# Shaping a nanobody against D-ribose pyranase

The target is bacterial D-ribose pyranase, an enzyme that interconverts the ring forms of ribose.

Target sequence: MKKRGIINAQLAGLIAGLGHKDTFMIGDGGMPIPKGVEIVDLALCGGVPTFRQVMDAILDEAEIEQYTIANEIEEKNPELLTYIREKLPSAEGNMVPHTELKEMSRNVKFAVRTGEFTPYPNIILRAGVAFPA

The binder is a nanobody of 119 residues, starting from this sequence: QLQLVESGGGLVQPGGSLRLSCEASGSISGINLMAWYRQAPGKQRELVAWIVIGGYTYYADSVKGRFTISRDNAKNTVYLQMNSLRPEDTAIYYCAADQQTDEDREEHWGKGTPVTVSS

The predicted pose of the binder on its target:
């Protein structure tokens, strides 16, 4: 067993396989996953794992240059918006209507399903360059 | 159809207390979150508090320590206990619920209950 980092074999492999500008999604258990998108289903039960737990684990191992989240998060889940901005302060942040985020999700390389219950916990991430300039 | 009915609003003096109730009825399956919003005359609607099915809560900074959200799952009812009320809390208070459906989540709203805090 690995001493640290992601131990789920499917997710670890997908993160290691990310190239520059590849996109993937982290979302809640209720968001429909488009056909043809590989699914990493981590949801155990309601609230487990949380969006933050999955984000923390992925951001510890992946360089992210851009993210996209729903406009609705600002009114409906302001604490999560604060968390996202704090975790990705150098990445380009984009906000779009939730309906547009769903359309964009058709083109991601893979999607990670969480057990998150709070509103609008869906983010599309674009991989950056991991090596120092 | 999911229906939300608020009660408990009224006129109260500064420093007083009110308890708002919101009962969900009809198609109640899949409700993962219930919330209170408020809208004062001439202002935008603002989130006051929510509670998710797992018990986690959120409070706007303006109400932390004074308001408490709770739920009774057996009665499909959410409560907002409002203590130490101030004139700035005067607003129409709306109950809202997020319900999971096949396509995504649906947002449902009550009609609102007015709260006036005045001498």
């Amino acid at each position: 067993m690995k001493k640290r980092g992601i131990i789920n074999a499917q997710l670890a492999g997908l993160i290691a396989g990310l190239g520059h500008k590849d996109t993937f999604m982290i979302g809640d258990g209720g968001m429909p996953i488009p056909k043809g998108v590989e699914i990493v289903d981590l949801a155990l039960c309601g609230g487990v794992p949380t969006f933050r737990q999955v984000m923390d684990a992925i951001l510890d191992e992946a360089e992210i240059e851009q993210y996209t989240i729903a406009n609705e998060i600002e009114e409906k889940n302001p604490e999560l918006l604060t968390y996202i901005r704090e975790k990705l302060p150098s990445a380009e942040g984009n906000m779009v209507p939730h309906t547009e985020l769903k359309e964009m999700s058709r083109n991601v390389k893979f999607a990670v399903r969480t057990g998150e219950f709070t509103p609008y916990p869906n983010i599309i991430l674009r991989a950056g360059v991991a090596f120092p300039a | 159809q999911l229906q939300l009915v608020e009660s408990g609003g009224g006129l109260v003096q500064p420093g007083g207390s009110l308890r708002l109730s919101c009962e969900a009825s009809g198609s109640i399956s899949g409700i993962n979150l219930m919330a209170w919003y408020r809208q004062a005359p001439g202002k935008q609607r603002e989130l006051v508090a929510w509670i998710v099915i797992g018990g986690y809560t959120y409070y706007a900074d303006s109400v932390k320590g004074r308001f408490t959200i709770s739920r009774d799952n057996a009665k499909n009812t959410v409560y907002l206990q409002m203590n130490s009320l101030r004139p700035e809390d005067t607003a129409i208070y709306y109950c809202a619920a997020d319900q999971q459906t096949d396509e995504d989540r649906e947002e449902h709203w009550g009609k609102g209950t007015p709260v006036t805090v005045s001498s």

The site spans loops and helices. The target's loops supply D28 to P32, N77, and E116 to Y120, while its helices supply E75, K76, P78, E79, H98 and K102. Numbering runs sequentially along each chain and follows no antibody scheme.

Nothing here is measured: the structures are predicted, and each effect on binding is a computational judgment of the modelled interface.

## N32→V

Q: What happens when a polar asparagine in the binder's CDR1 becomes valine?

A: The swap is predicted to boost binding. Both side chains rest against target F117, and nonpolar valine probably suits that aromatic ring better. Elsewhere, binder K64 gains a salt bridge to target E79, while binder D104 loses its hydrogen bond to target H98. V32 is carried forward.

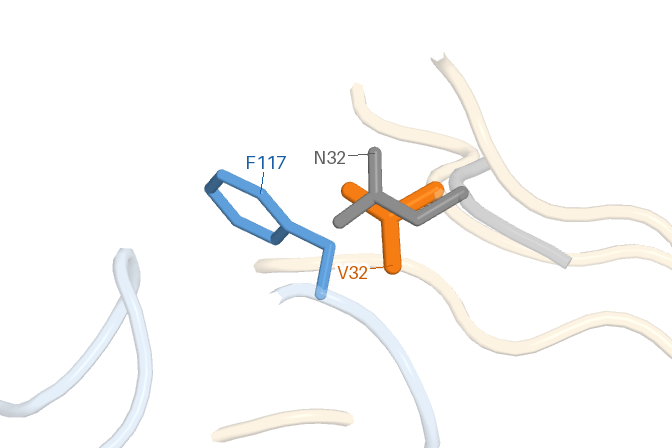
N32→V beside target F117, with the old side chain gray, the new one orange and target residues blue. Dashes in these pictures mark polar contacts in a single prediction; some don't hold up in repeat predictions, and the text doesn't count them.

## V32→I and R105→I

Q: What if isoleucine replaces both that valine and an arginine in CDR3?

A: This mutant is predicted to diminish binding sharply. Beforehand, binder V32 touches target F117 and binder R105 hydrogen-bonds to the F117 backbone. Afterward, the nanobody cannot be placed reliably, so we have no new contacts to read and cannot divide the blame. Neither swap stays.

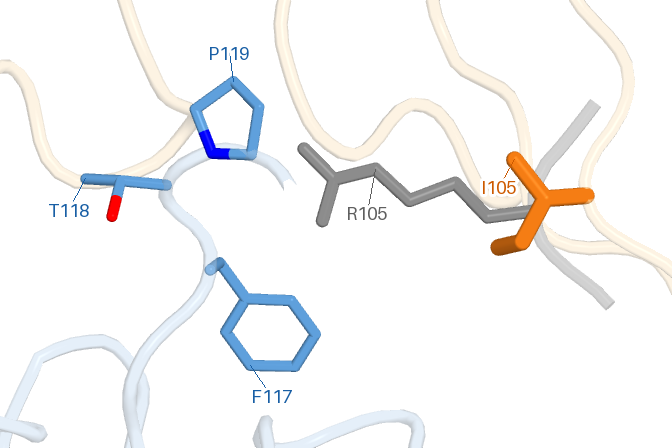
R105→I laid onto the earlier design's pose, near target F117, T118 and P119.

## R105→H

Q: Suppose only that arginine changes, this time to histidine?

A: Binding is predicted to diminish greatly, again with no trustworthy bound arrangement. Histidine is shorter and mostly uncharged, so it may be unable to replace arginine's bond to the backbone of target F117. The binder keeps R105.

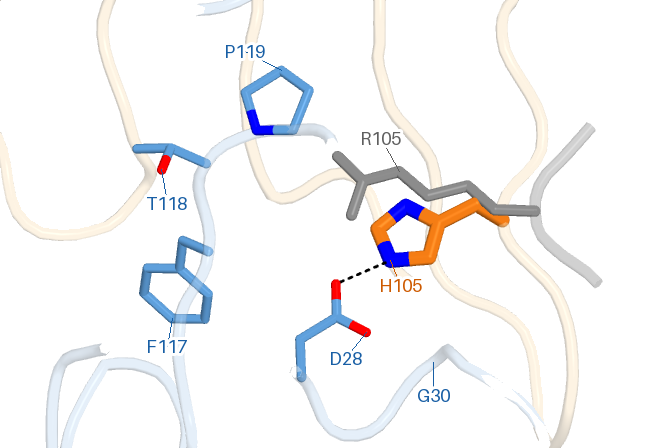
R105→H with target D28, G30, F117, T118 and P119.

## Y58→K

Q: How does lysine compare with tyrosine at this CDR2 position?

A: Lysine is predicted to diminish binding. Tyrosine lies against target P78 and E79, whereas lysine touches only E79, forming no salt bridge despite the opposite charges. Binder Y37, L47 and W50 also lose contacts with target K76. The broad ring may help seat this face of the nanobody, and Y58 stays.

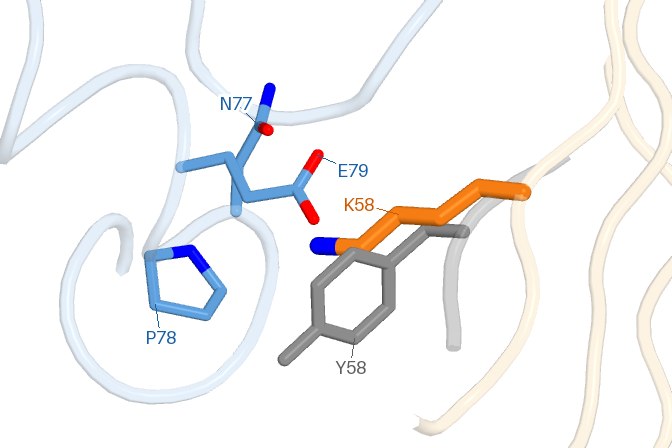
Y58→K with target N77, P78 and E79.

## D98→F

Q: What comes of trading a small acid in CDR3 for phenylalanine?

A: The trade is predicted to boost binding greatly. Aspartate only grazes target P119, but phenylalanine settles against both P119 and K76. A plausible reason is that the proline ring and lysine's hydrocarbon stem offer a nonpolar surface. Other contacts adjust: binder L33 moves from target P119 to T118, and binder Y37 now hydrogen-bonds to the backbone of target K76. F98 joins V32 in the best design so far.

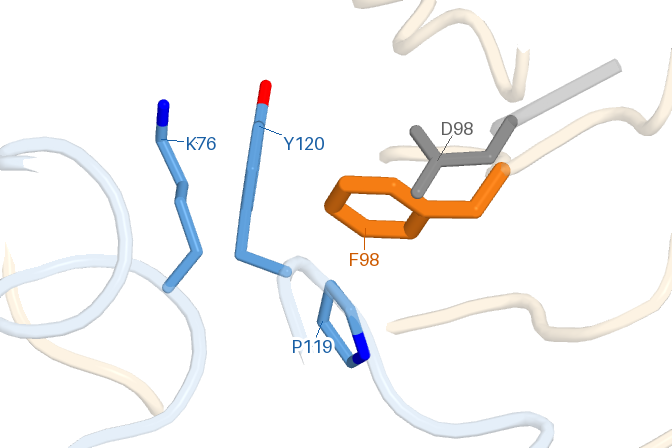
D98→F with target K76, P119 and Y120.

## D104→L and R105→Q

Q: What if two charged CDR3 neighbors become leucine and glutamine?

A: Together they are predicted to diminish binding severely. In the best design so far, binder D104 forms a salt bridge with target K102 and once more hydrogen-bonds to target H98. Binder R105 pairs with target D28, leans on F117 and bonds to the E116 backbone.

Leucine instead touches target P32 and makes a backbone hydrogen bond with G30, while glutamine bonds to the backbone of target Y120. The missing salt bridges probably matter, though the swaps cannot be judged separately. Both are dropped.

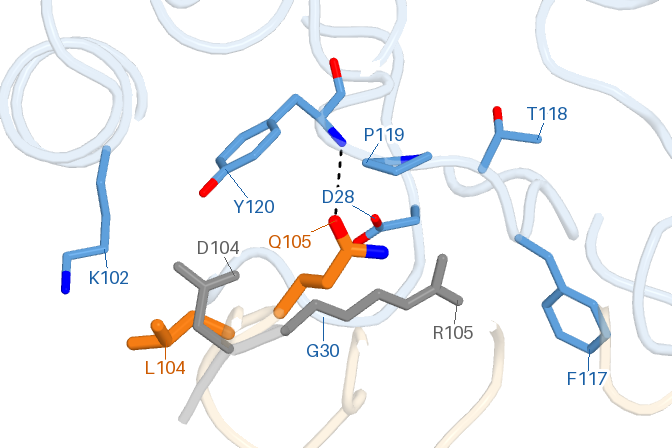
D104→L and R105→Q with target D28, G30, K102 and F117 to Y120.

## D104→K

Q: What does reversing the charge at binder position 104 do?

A: It is predicted to diminish binding steeply. Aspartate's links to target H98 and K102 disappear, and the new lysine merely brushes target G30. Repulsion from K102 is a likely contributor. D104 remains.

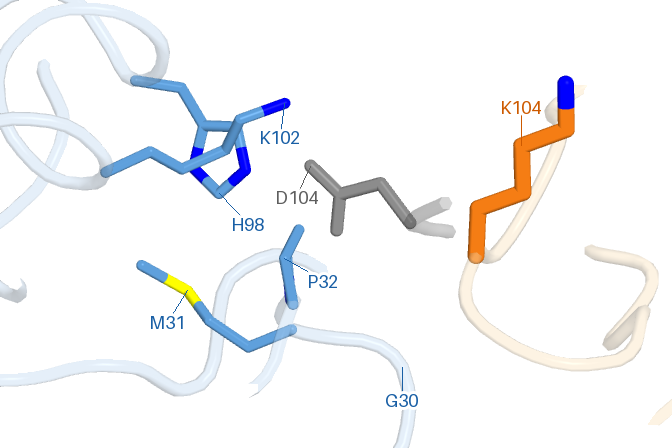
D104→K with target G30, M31, P32, H98 and K102.

## V32→I and F98→I

Q: How does the binder fare with isoleucine at these CDR1 and CDR3 positions?

A: The pair is predicted to diminish binding markedly. Binder I32 still meets target F117. Binder I98 keeps target P119 but lacks phenylalanine's contact with K76, and binder Y37 loses its bond to that lysine's backbone. Removing the ring may be costly, but neither swap is tested alone. V32 and F98 are retained.

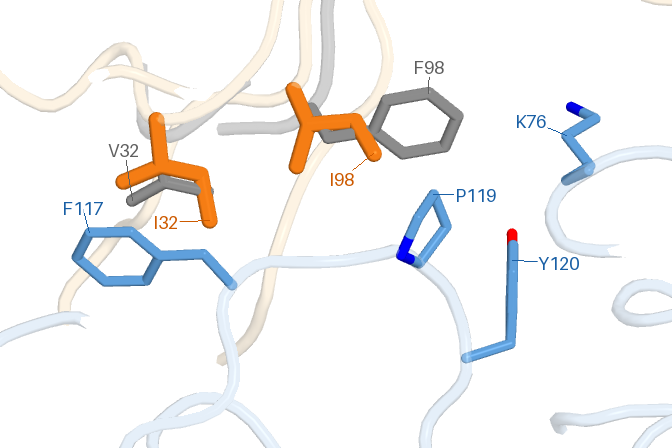
V32→I and F98→I with target K76, F117, P119 and Y120.

## D104→W

Q: And if the aspartate at binder position 104 becomes tryptophan?

A: Tryptophan is predicted to diminish binding greatly. It spreads across target M25, M31, P32, H98, K102, S105 and N122, yet makes neither aspartate's salt bridge nor its hydrogen bond. Broader contact apparently cannot replace well-matched polar chemistry here, and the mutant is set aside.

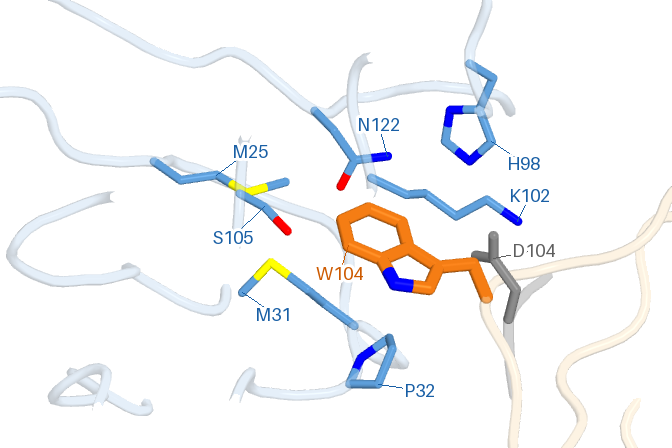
D104→W with target M25, M31, P32, H98, K102, S105 and N122.

## F98→N and R105→L

Q: What if one CDR3 position turns polar while another turns nonpolar?

A: Binding is predicted to diminish drastically. Binder F98 starts out against target K76 and P119, and binder R105 against target D28, E116 and F117. The mutant has no dependable placement, so new contacts cannot explain the result. The best design so far is unchanged.

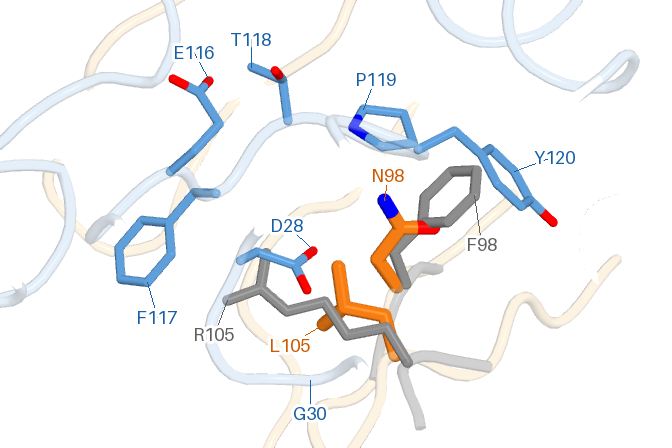
F98→N and R105→L laid onto the earlier design's pose, near target D28, G30 and E116 to Y120.

## Y56→K and E103→H

Q: What follows from placing lysine in CDR2 and histidine in CDR3?

A: The combination is predicted to boost binding. Binder position 56 has no consistent target contact before or after, and position 103 only skims target G30 and P32 either way. Binder Q100 gains a hydrogen bond to the backbone of target G29, which suggests an indirect effect. The swapped residues' own contacts do not explain the gain, and neither can take sole credit. Both are carried forward.

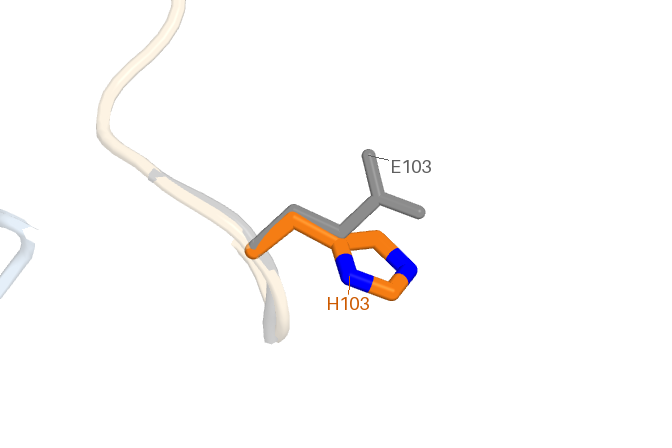
E103→H, with no target residue near enough to be drawn.

## D104→T

Q: How does threonine, small and polar but neutral, serve at binder position 104?

A: This swap is predicted to diminish binding. The bonds to target H98 and K102 give way to a glancing touch on G30, although binder Q100 and R105 pick up contacts. Every replacement tried here removes the negative charge, which supports the inference that pairing with target K102 matters. Aspartate stays.

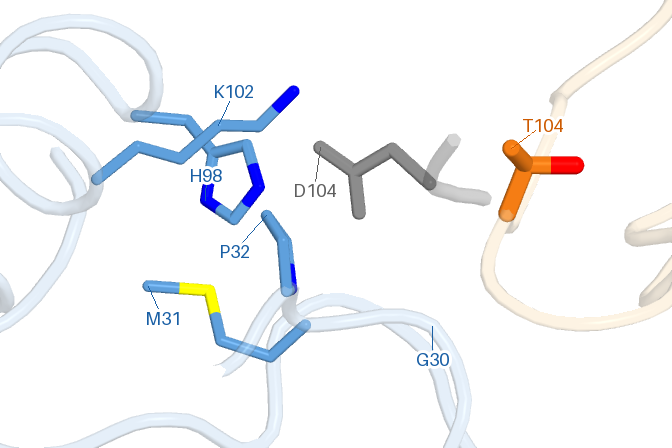
D104→T with target G30, M31, P32, H98 and K102.

## Q100→D

Q: What happens when a CDR3 glutamine becomes the shorter, acidic aspartate?

A: Predicted binding is essentially unchanged. Glutamine's hydrogen bond to the backbone of target G29 goes, and aspartate hardly reaches G30. Binder R105, however, gains hydrogen bonds to the backbones of target G30, F117 and T118, which may compensate. The best design so far keeps Q100.

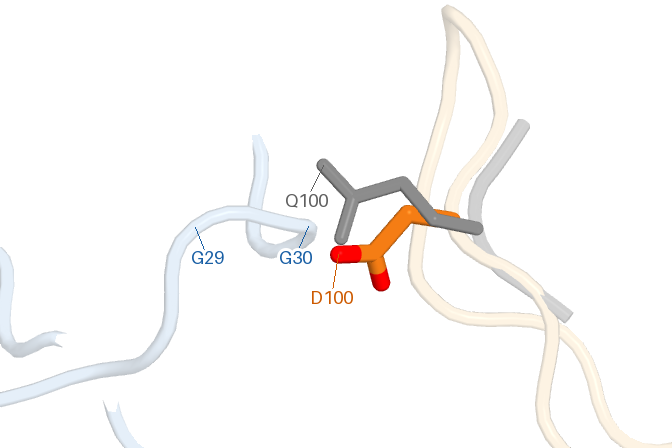
Q100→D with target G29 and G30.

## Q100→H

Q: What about histidine in the same place?

A: Histidine is predicted to diminish binding sharply. It sits against target G30 instead of bonding to G29. Binder R105 gains a backbone bond with G30, but loses its packing against target D28 and F117 and its bond to the E116 backbone. Since aspartate gives up the G29 bond at no clear cost, the likelier problem is that the bulkier ring disturbs R105. The swap is discarded.

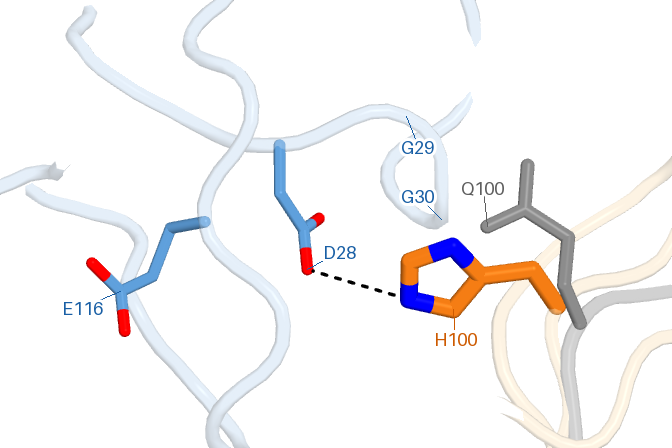
Q100→H with target D28, G29, G30 and E116.

## V32→F

Q: How does an aromatic ring compare with valine in CDR1?

A: Phenylalanine is predicted to diminish binding. It touches target F117 as valine does, and binder L33 and R105 gain contacts, but binder Q100 loses its bond to target G29. With asparagine also ranking below valine, this spot seems to prefer a compact nonpolar residue. V32 is kept.

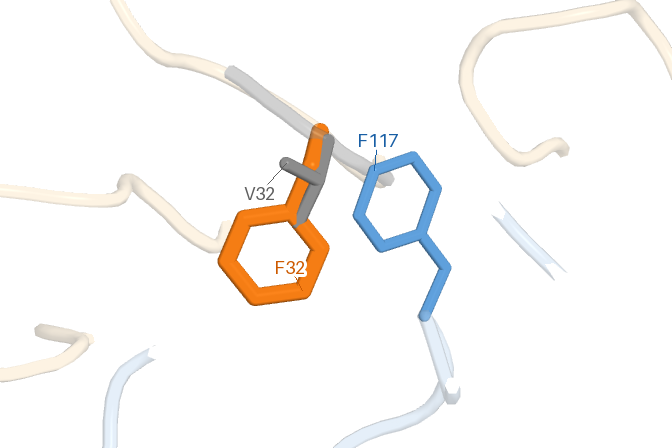
V32→F beside target F117.

## The resulting design

The best design overall carries N32→V, Y56→K, D98→F and E103→H, which together are predicted to boost binding greatly over the start.

Final sequence: QLQLVESGGGLVQPGGSLRLSCEASGSISGIVLMAWYRQAPGKQRELVAWIVIGGKTYYADSVKGRFTISRDNAKNTVYLQMNSLRPEDTAIYYCAAFQQTDHDREEHWGKGTPVTVSS

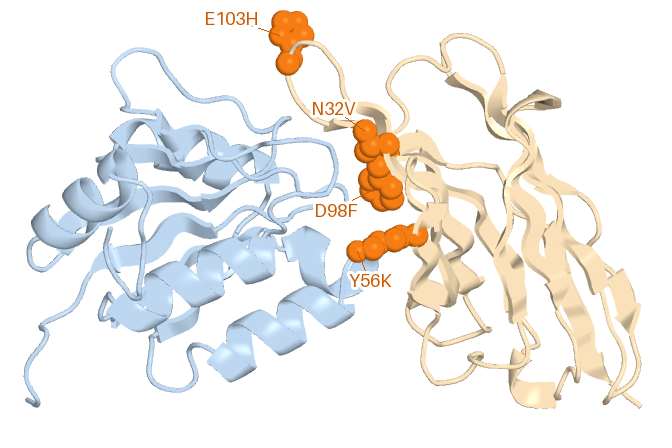
The final complex, with the target pale blue, the binder pale orange and side chains that differ from the start as orange spheres.

## What this target wants from a binder

The predictions favor nonpolar cover for the target's F117 to P119 loop. Binder V32, V52 and I53 gather on F117, L33 and W50 meet T118, and W50 and F98 meet P119. Position 32 does best with a compact side chain, and position 98 with an aromatic one.

Around that patch, they favor complementary charges: an acid at binder 104 for target K102 and H98, and arginine at binder 105 for target D28 and the nearby backbone. Binder R45 and E107 pair with target E75 and K76, although no mutant tests them. Tyrosine is preferred to lysine at binder 58, and K56 and H103 are supported only as a pair.

The predictions argue against removing the binder's charges at 104 or 105, placing histidine at 100 or enlarging 32 to phenylalanine. Above all, they discourage trading a matched salt bridge for a bulky side chain that simply touches more of the target.